A binder for this site on the chemotaxis protein CheW from Cyanophyceae has two kinds of chemistry to reconcile. The site's strands, loops and helical segments present aliphatic, aromatic and methionine side chains, which favor burial. Among them lie carboxylates and backbone polar groups, which are costly to strip of water unless they receive a partner.

Target sequence: MATSLDPKLPVSSMLAAASLDFLSPELPPPDNRERLLRVHLSLQDSALLPLKHTTEVIRVNGEDILPIPEMPDCVLGICNWRGEMLWLIDVSHLVGLSPLSWRKQGTATPFVVVTESDEQALGLLVMQVEEVEFHSLENLQAPTLGLLSPGLMPFVLGVLPNSGTPVLDVLAIAQHHFE

Starting design, a 64-residue minibinder: MTYEEVVKRLGPLTELLAERLIRFSDERVERLRRIYLDYFRRKGAEIGYDEIRALFEYVKEQKS

In silico complex, binder last:
């Protein structure tokens, strides 16, 4: 009797490992895909956010946002997030799409994707959050101006080869000179 | 609290806010200070209260 254990080891665990090797004589390549969160910037425009920069997804009531006067219109203001201050950016407005209607009567509260880069957090308001997808960032293509909104160009790592979906550059957004 | 600590705690747009406040009239800056401090007092954001106060102290020093 082996002291069986873990992954490989209760017979089912070992069978799973053995089956993978048996079914694929060449070792599978290492998975080089990253987890990306699909979000909607409008009813018709979606984008992907690298999950490695995402801390959580929350909703924020409009009454809990302190607007900051004289800031660019895409800067919605600040809110309290887990006892810390969080700046909120309307990503749709930032990239030249229609501003989100988060204060309009009868409109659902938008989602805030809390991102983190360089030890600072930034809240990105988006219309909708869908699911996590797996994609290779090595295969991103340069965006094509006629196919991608010009306002998105400074804020993308690239676009997916088949769908043209932009992958957002969280660091570029966080470092943007909002003036 | 130093300005560097304020920027770290309030986040990446804090320097833009400071630059705008420095350009405003003293009367406008004082009105905004009261609005912001009242907001943080009412919402219980204790970390934000001290940071916002320090930001406005920095702005006052820069305008003198």
């Amino acid at each position: 009797m082996a002291t069986s254990l873990d992954p490989k080891l209760p017979v089912s665990s070992m069978l799973a490992a053995a089956s993978l090797d048996f079914l694929s004589p060449e070792l599978p390549p290492p998975d080089n895909r990253e987890r990306l969160l699909r979000v909607h910037l409008s009813l018709q425009d979606s984008a992907l956010l690298p999950l490695k920069h995402t801390t959580e997804v929350i909703r924020v009531n409009g009454e809990d946002i302190l607007p900051i006067p004289e800031m660019p219109d895409c800067v919605l203001g600040i809110c309290n997030w887990r006892g810390e201050m969080l700046w909120l950016i309307d990503v749709s407005h930032l990239v030249g799409l229609s501003p989100l209607s988060w204060r309009k009567q009868g409109t659902a509260t938008p989602f805030v994707v809390v991102t983190e880069s360089d030890e600072q957090a930034l809240g990105l308001l988006v219309m909708q959050v869908e699911e996590v997808e797996f994609h290779s960032l090595e295969n991103l293509q340069a965006p094509t101006l006629g196919l991608l909104s010009p306002g998105l160009m400074p804020f993308v790592l690239g676009v997916l080869p088949n769908s043209g979906t932009p992958v957002l550059d969280v660091l570029a957004i966080a470092q943007h000179h909002f003036e | 609290m130093t300005y560097e600590e304020v920027v770290k705690r309030l986040g990446p747009l804090t320097e833009l806010l400071a630059e705008r406040l420095i350009r405003f009239s003293d009367e406008r800056v004082e009105r905004l200070r009261r609005i912001y401090l009242d907001y943080f007092r009412r919402k219980g954001a204790e970390i934000g209260y001290d940071e916002i106060r320090a930001l406005f102290e920095y702005v006052k020093e820069q305008k003198s």

All structures here are predicted, and the binding outcomes are computed from their interfaces rather than measured. Each mutant is made from, and compared with, the best design so far, called the incumbent.

## Mutant 1: V7S

V7, in helix 1 of the binder, makes a backbone hydrogen bond to target Q120. With V7S, predicted binding is essentially unchanged, and the starting design remains the incumbent. Serine keeps the bond, as expected of an interaction that needs no particular side chain.

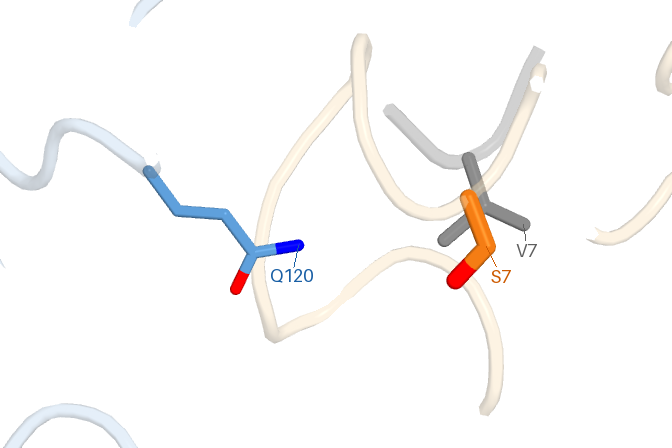
V7S beside target Q120, with the old side chain in gray, the new one in orange and the target residue in blue. Throughout, dashed lines are the polar contacts of just the one model drawn; the text counts only contacts that most of the models share.

## Mutant 2: V7I and K8R

V7I enlarges the same valine, while K8R replaces a neighboring lysine that only grazes target E119 and Q120. The pair makes no appreciable difference to predicted binding and is not kept. I7 retains the backbone bond and R8 merely brushes Q120, consistent with two conservative substitutions.

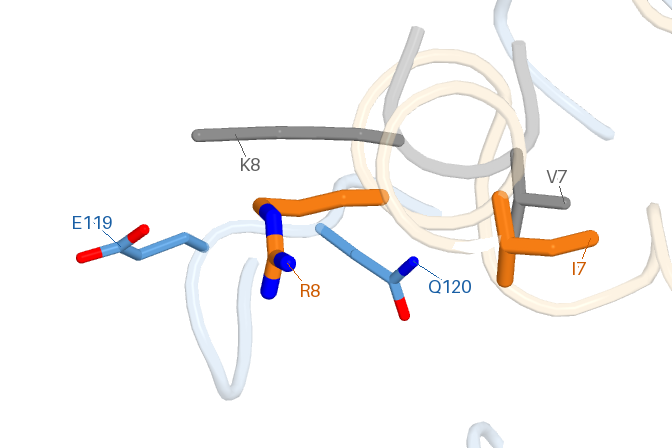
V7I and K8R with target E119 and Q120.

## Mutant 3: F24Y and Y39F

F24Y adds a hydroxyl to a binder loop residue resting on target E70. Y39F removes one in helix 3, where the tyrosine touches target L66 and hydrogen-bonds to the D64 backbone. Together they are predicted to impair binding, so the incumbent stands. Y24 hydrogen-bonds to target E70 and the P69 backbone, and F39 lies against target D64, L66 and C79. The new hydrogen bonds bring no net benefit, but neither substitution can be singled out here.

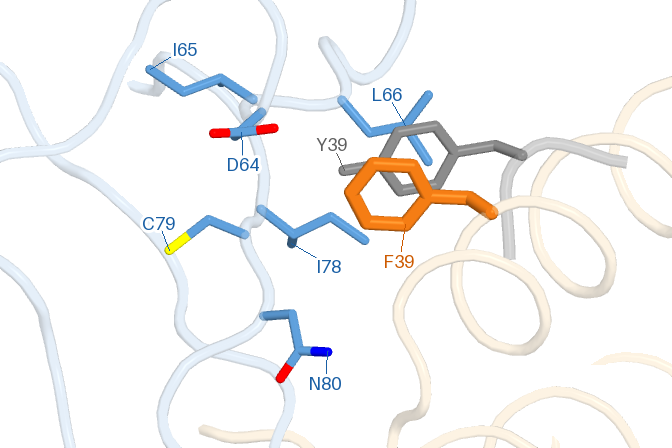
Y39F among target D64, L66, I78, C79 and N80.

## Mutant 4: Y39E

Y39E puts a carboxylate in place of the ring that meets target L66 and the D64 backbone. Predicted binding stays about level, and tyrosine is retained. E39 still touches L66 but lacks the hydrogen bond, while binder I47 gains contact with target N80. The bond to D64 therefore seems dispensable.

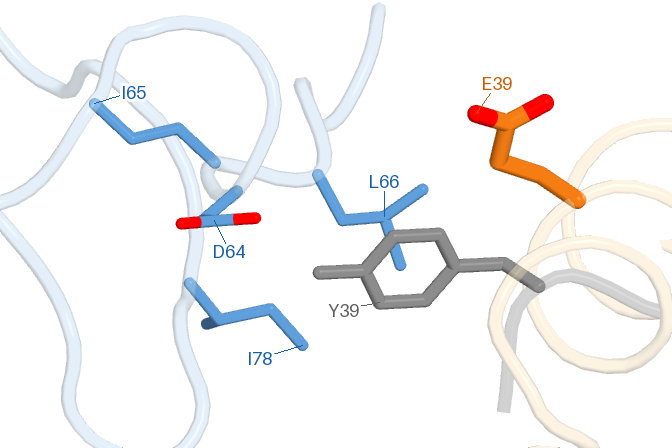
Y39E with target D64, I65, L66 and I78.

## Mutant 5: P12L

P12 lies against target Q120, in the loop between binder helices 1 and 2. P12L is predicted to diminish binding sharply and is discarded. The mutant cannot be placed reliably on the target, so its contacts are unknown. Proline restricts backbone rotation and may hold this loop in a shape that leucine cannot maintain.

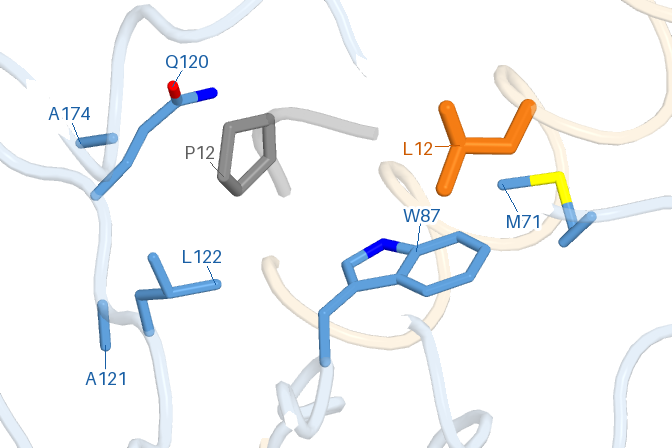
P12L laid onto the incumbent's pose, near target W87, Q120, L122 and A174.

## Mutant 6: Y36K

Y36K replaces a helix 3 tyrosine that covers target L66, I68 and P69. Predicted binding is greatly reduced, and Y36 stays. No dependable bound arrangement emerges. A flexible, charged lysine is probably a poor substitute for a broad ring over these nonpolar residues.

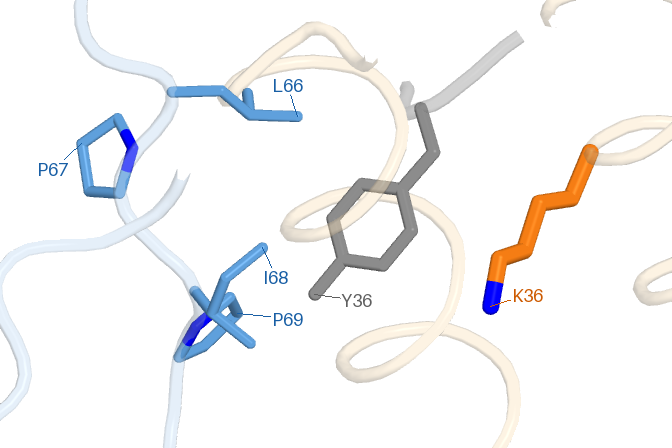
Y36K superimposed on the incumbent's pose, with target L66, P67, I68 and P69.

## Mutant 7: L13Y

L13, in the binder's first loop, touches target V75, W87 and F178. L13Y is predicted to improve binding, and this mutant becomes the incumbent. Tyrosine keeps those partners, reaches target I89, L122 and A174, and hydrogen-bonds to the I173 backbone. Nearby, binder P12 gains contact with L122 and A174 and binder T14 hydrogen-bonds to W87, although binder R20 loses contact with target M71. The ring appears to fill a hydrophobic pocket more completely while finding a backbone partner for its hydroxyl.

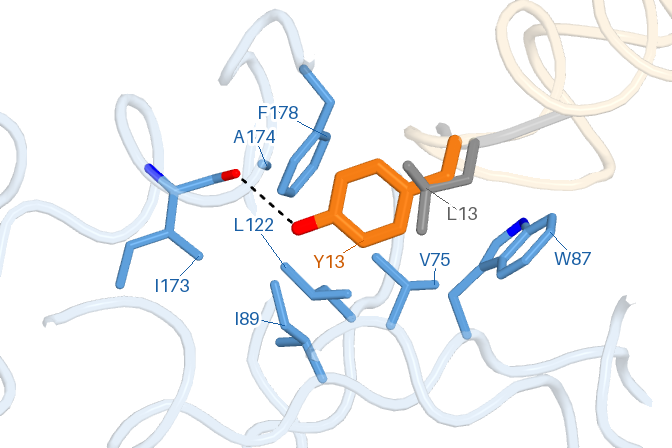
L13Y amid target V75, W87, I89, L122, I173, A174 and F178.

## Mutant 8: F24Y

F24Y now comes alone, at the loop phenylalanine that leans on target E70. Predicted binding is reduced, and the substitution is dropped. Y24 still touches E70 but forms no hydrogen bond to the target this time. The hydroxyl may cost more in lost hydration than it recovers, which could also have contributed to the result for mutant 3.

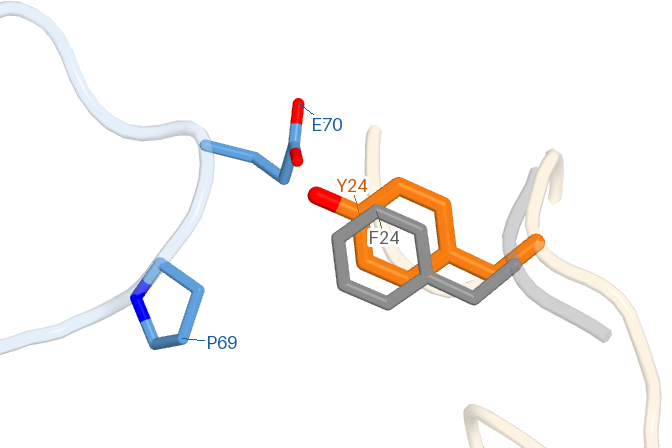
F24Y next to target P69 and E70.

## Mutant 9: K8L and G11T

K8L alters a helix 1 lysine that now makes a backbone hydrogen bond to target Q120, and G11T alters a loop glycine in glancing contact with target W87 and Q120. The combination is predicted to impair binding severely and is not carried forward. The binder's position on the target becomes uncertain. A β-branched threonine may distort a turn that glycine permits, though the loss of lysine could also matter.

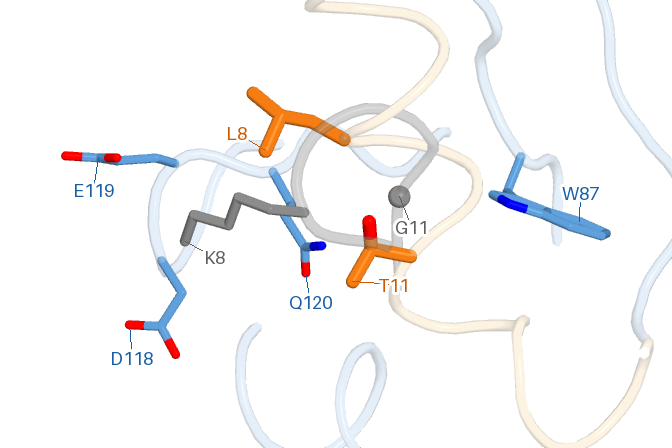
K8L and G11T laid onto the incumbent's pose, with target W87, D118, E119 and Q120.

## Mutant 10: F40K

F40, in binder helix 3, rests on the target strand residues I78 and M85. F40K greatly reduces predicted binding, leaving the incumbent in place. The modelled complex is too uncertain to show new contacts. As at position 36, the likely problem is a charge where an aromatic ring covered nonpolar surface.

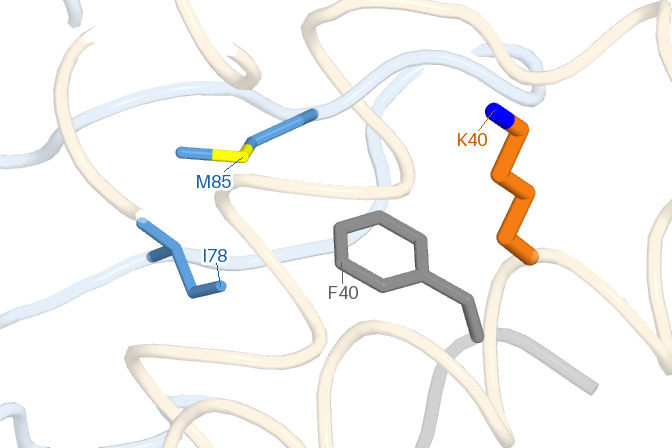
F40K overlaid on the incumbent's pose, beside target I78 and M85.

## Mutant 11: L32E

L32E introduces a charge at a helix 3 leucine that contacts target P69. Predicted binding is improved, and E32 joins Y13 in the incumbent. Glutamate touches the same proline and gains no partner, so the contacts do not explain the benefit. One possibility is that the position is exposed enough to favor a polar side chain.

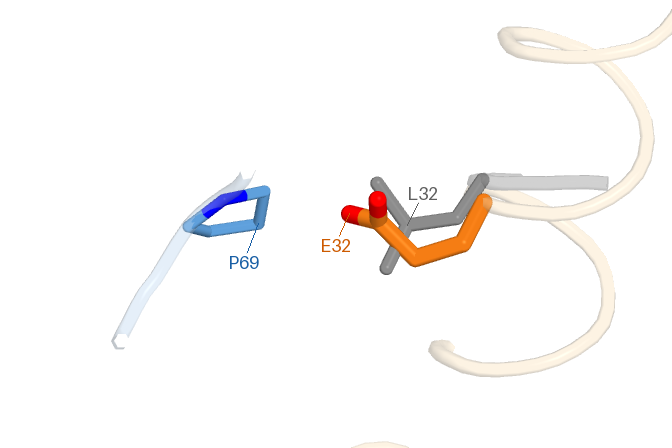
L32E alongside target P69.

## Mutant 12: Y13E and I47M

Y13E replaces the tyrosine seated among target V75, W87, I89, L122, A174 and F178 and bonded to the I173 backbone. I47M changes a helix 4 residue touching target E84. Predicted binding falls steeply, and neither is kept. No trustworthy complex is obtained. A carboxylate in the hydrophobic pocket is a plausible cause, but its effect is not separated from that of methionine.

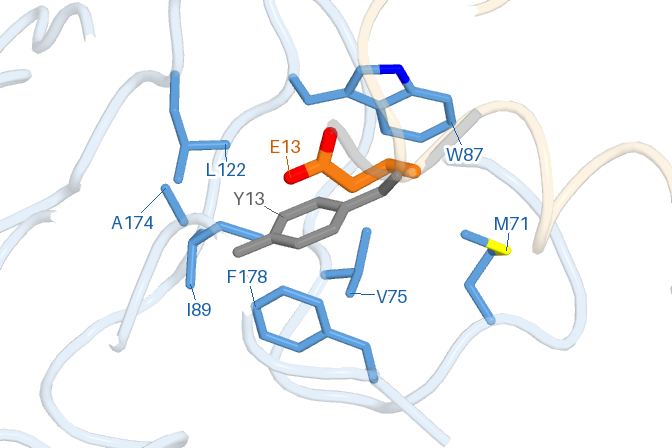
Y13E with target M71, V75, W87, I89, L122, A174 and F178.

## Mutant 13: Y13L and E32I

Y13L returns the pocket tyrosine to leucine, and E32I makes the residue against target P69 nonpolar again. This mutant is predicted to diminish binding greatly, so Y13 and E32 remain. L13 reaches only target V75, W87 and F178, while I32 touches P69 and E70. Binder L17 and R20 gain some packing, but helix 1 loses polar links to target D118, E119 and Q120. Removing both favorable substitutions probably accounts for the decline, in unknown proportions.

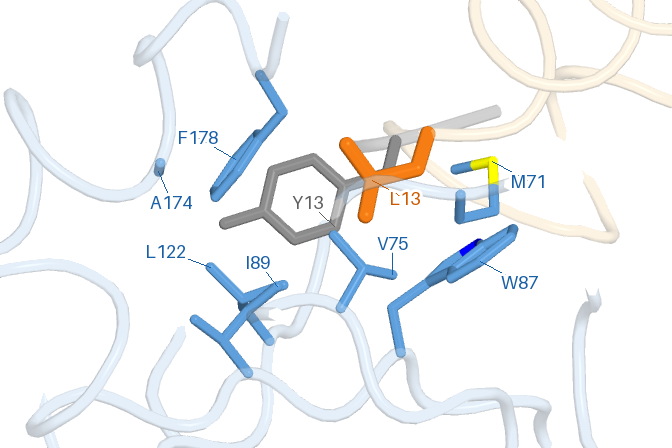
Y13L among target V75, W87, I89, L122, A174 and F178.

## Mutant 14: R20I and I47R

R20I replaces a helix 2 arginine that lies on target E70 and M71 and hydrogen-bonds to the E70 backbone. I47R replaces the helix 4 isoleucine beside target E84. The pair is predicted to boost binding, and both enter the incumbent. I20 keeps the packing without the hydrogen bond, and R47 adds a salt bridge to E84. Binder G48 also forms a backbone-to-backbone hydrogen bond with target G83, and binder F24 reaches target P69. Charge pairing at E84 and a nonpolar neighbor for M71 could each help, and neither can be credited alone.

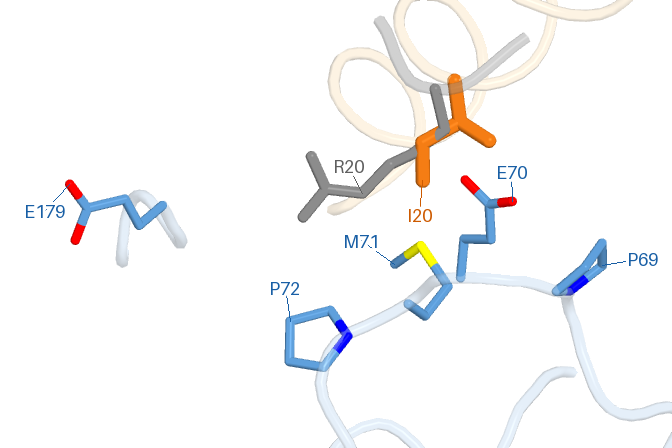
R20I with target P69, E70, M71, P72 and E179.

## Mutant 15: F40W and G48D

F40W enlarges the ring on target I78 and M85, and G48D adds an acidic side chain to the helix 4 glycine bonded to target G83. Predicted binding is much reduced, and the incumbent is retained. W40 additionally touches target E84, D48 bonds to the M85 backbone in place of G83, and binder I35 loses target L66. The bulkier ring may displace helix 3, or aspartate may be unfavorable so near the acidic E84.

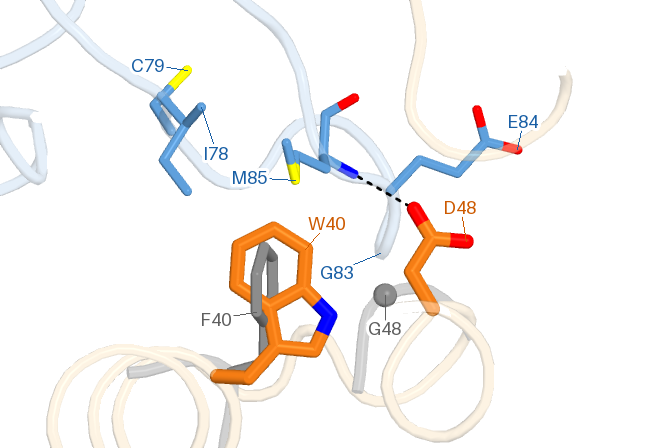
F40W and G48D with target I78, C79, G83, E84 and M85.

## Mutant 16: V7L

V7L revisits the helix 1 valine with the backbone bond to target Q120. Predicted binding is about the same, and valine stays. L7 has no persistent target partner, binder K8 and P12 lose their links to Q120, and binder L10 loses its bond to target W87. Meanwhile binder R9 gains a salt bridge to target E84 and a hydrogen bond to the M85 backbone, which may offset those losses.

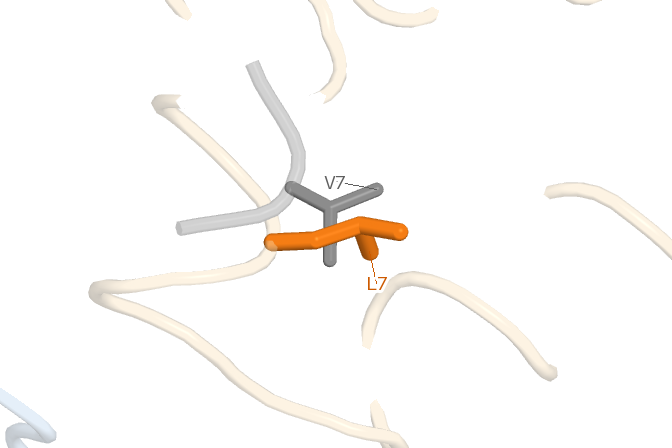
V7L, with no target residue close enough to be drawn.

## Mutant 17: K8R

K8R, here alone, exchanges the lysine that makes a backbone bond to target Q120. It leaves predicted binding effectively unchanged and is not adopted. R8 preserves the bond and adds a salt bridge to target E119. Such a pair may contribute little if water already solvates both charges well.

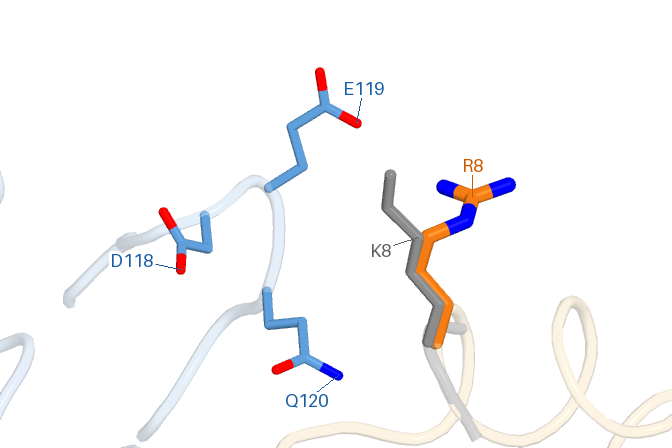
K8R near target D118, E119 and Q120.

## Mutant 18: R28H and R47Y

R28H replaces the helix 3 arginine paired with target E70, and R47Y replaces the helix 4 arginine paired with target E84. These substitutions are predicted to impair binding strongly, and both are rejected. H28 makes no lasting contact, while Y47 lies against target N80, G83 and E84 without an ionic partner. Losing the salt bridges together is the likely cause, although their separate importance is unresolved.

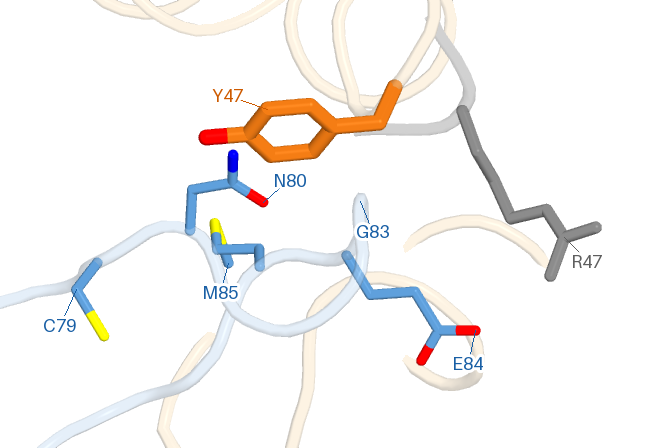
R47Y with target C79, N80, G83, E84 and M85.

## The final design

Mutant 14 is the best design overall. It carries L13Y, R20I, L32E and I47R, and its predicted binding is greatly improved over the start, with a confidently modelled interface.

Final sequence: MTYEEVVKRLGPYTELLAEILIRFSDERVERERRIYLDYFRRKGAERGYDEIRALFEYVKEQKS

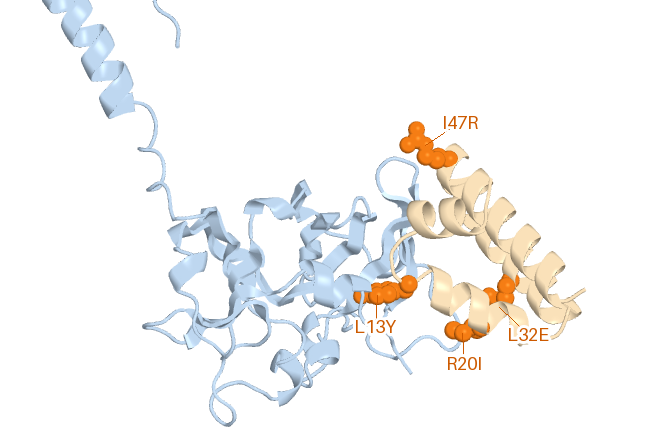
The whole final complex, with the target in pale blue, the binder in pale orange and the side chains that differ from the start as orange spheres.

## What the predictions favor

The predictions favor aromatic cover for the target's nonpolar patches. The clearest case is tyrosine at binder position 13, which occupies the pocket around target W87 and bonds to the I173 backbone. Binder Y36 covers target L66 and I68, and binder F40 covers target I78 and M85. Binder L10, L16 and L17 extend this surface, though they are untested.

Around these patches, the favored design pairs binder R28 and R47 with target E70 and E84 and sets I20 against target M71, with support only from combined substitutions. Single substitutions favor glutamate over leucine at binder position 32, phenylalanine over tyrosine at 24, and proline over leucine at 12. Positions 7, 8 and 39 tolerate the single substitutions tried without predicted gain.

The predictions argue most directly against lysine at binder position 36 or 40 and leucine at 12. Paired substitutions also suggest avoiding a carboxylate at 13, extra bulk at 40, and side chains on G11 or G48. An added hydrogen bond or salt bridge does not by itself ensure better predicted binding, and it appears most useful when the nonpolar packing and loop geometry are preserved.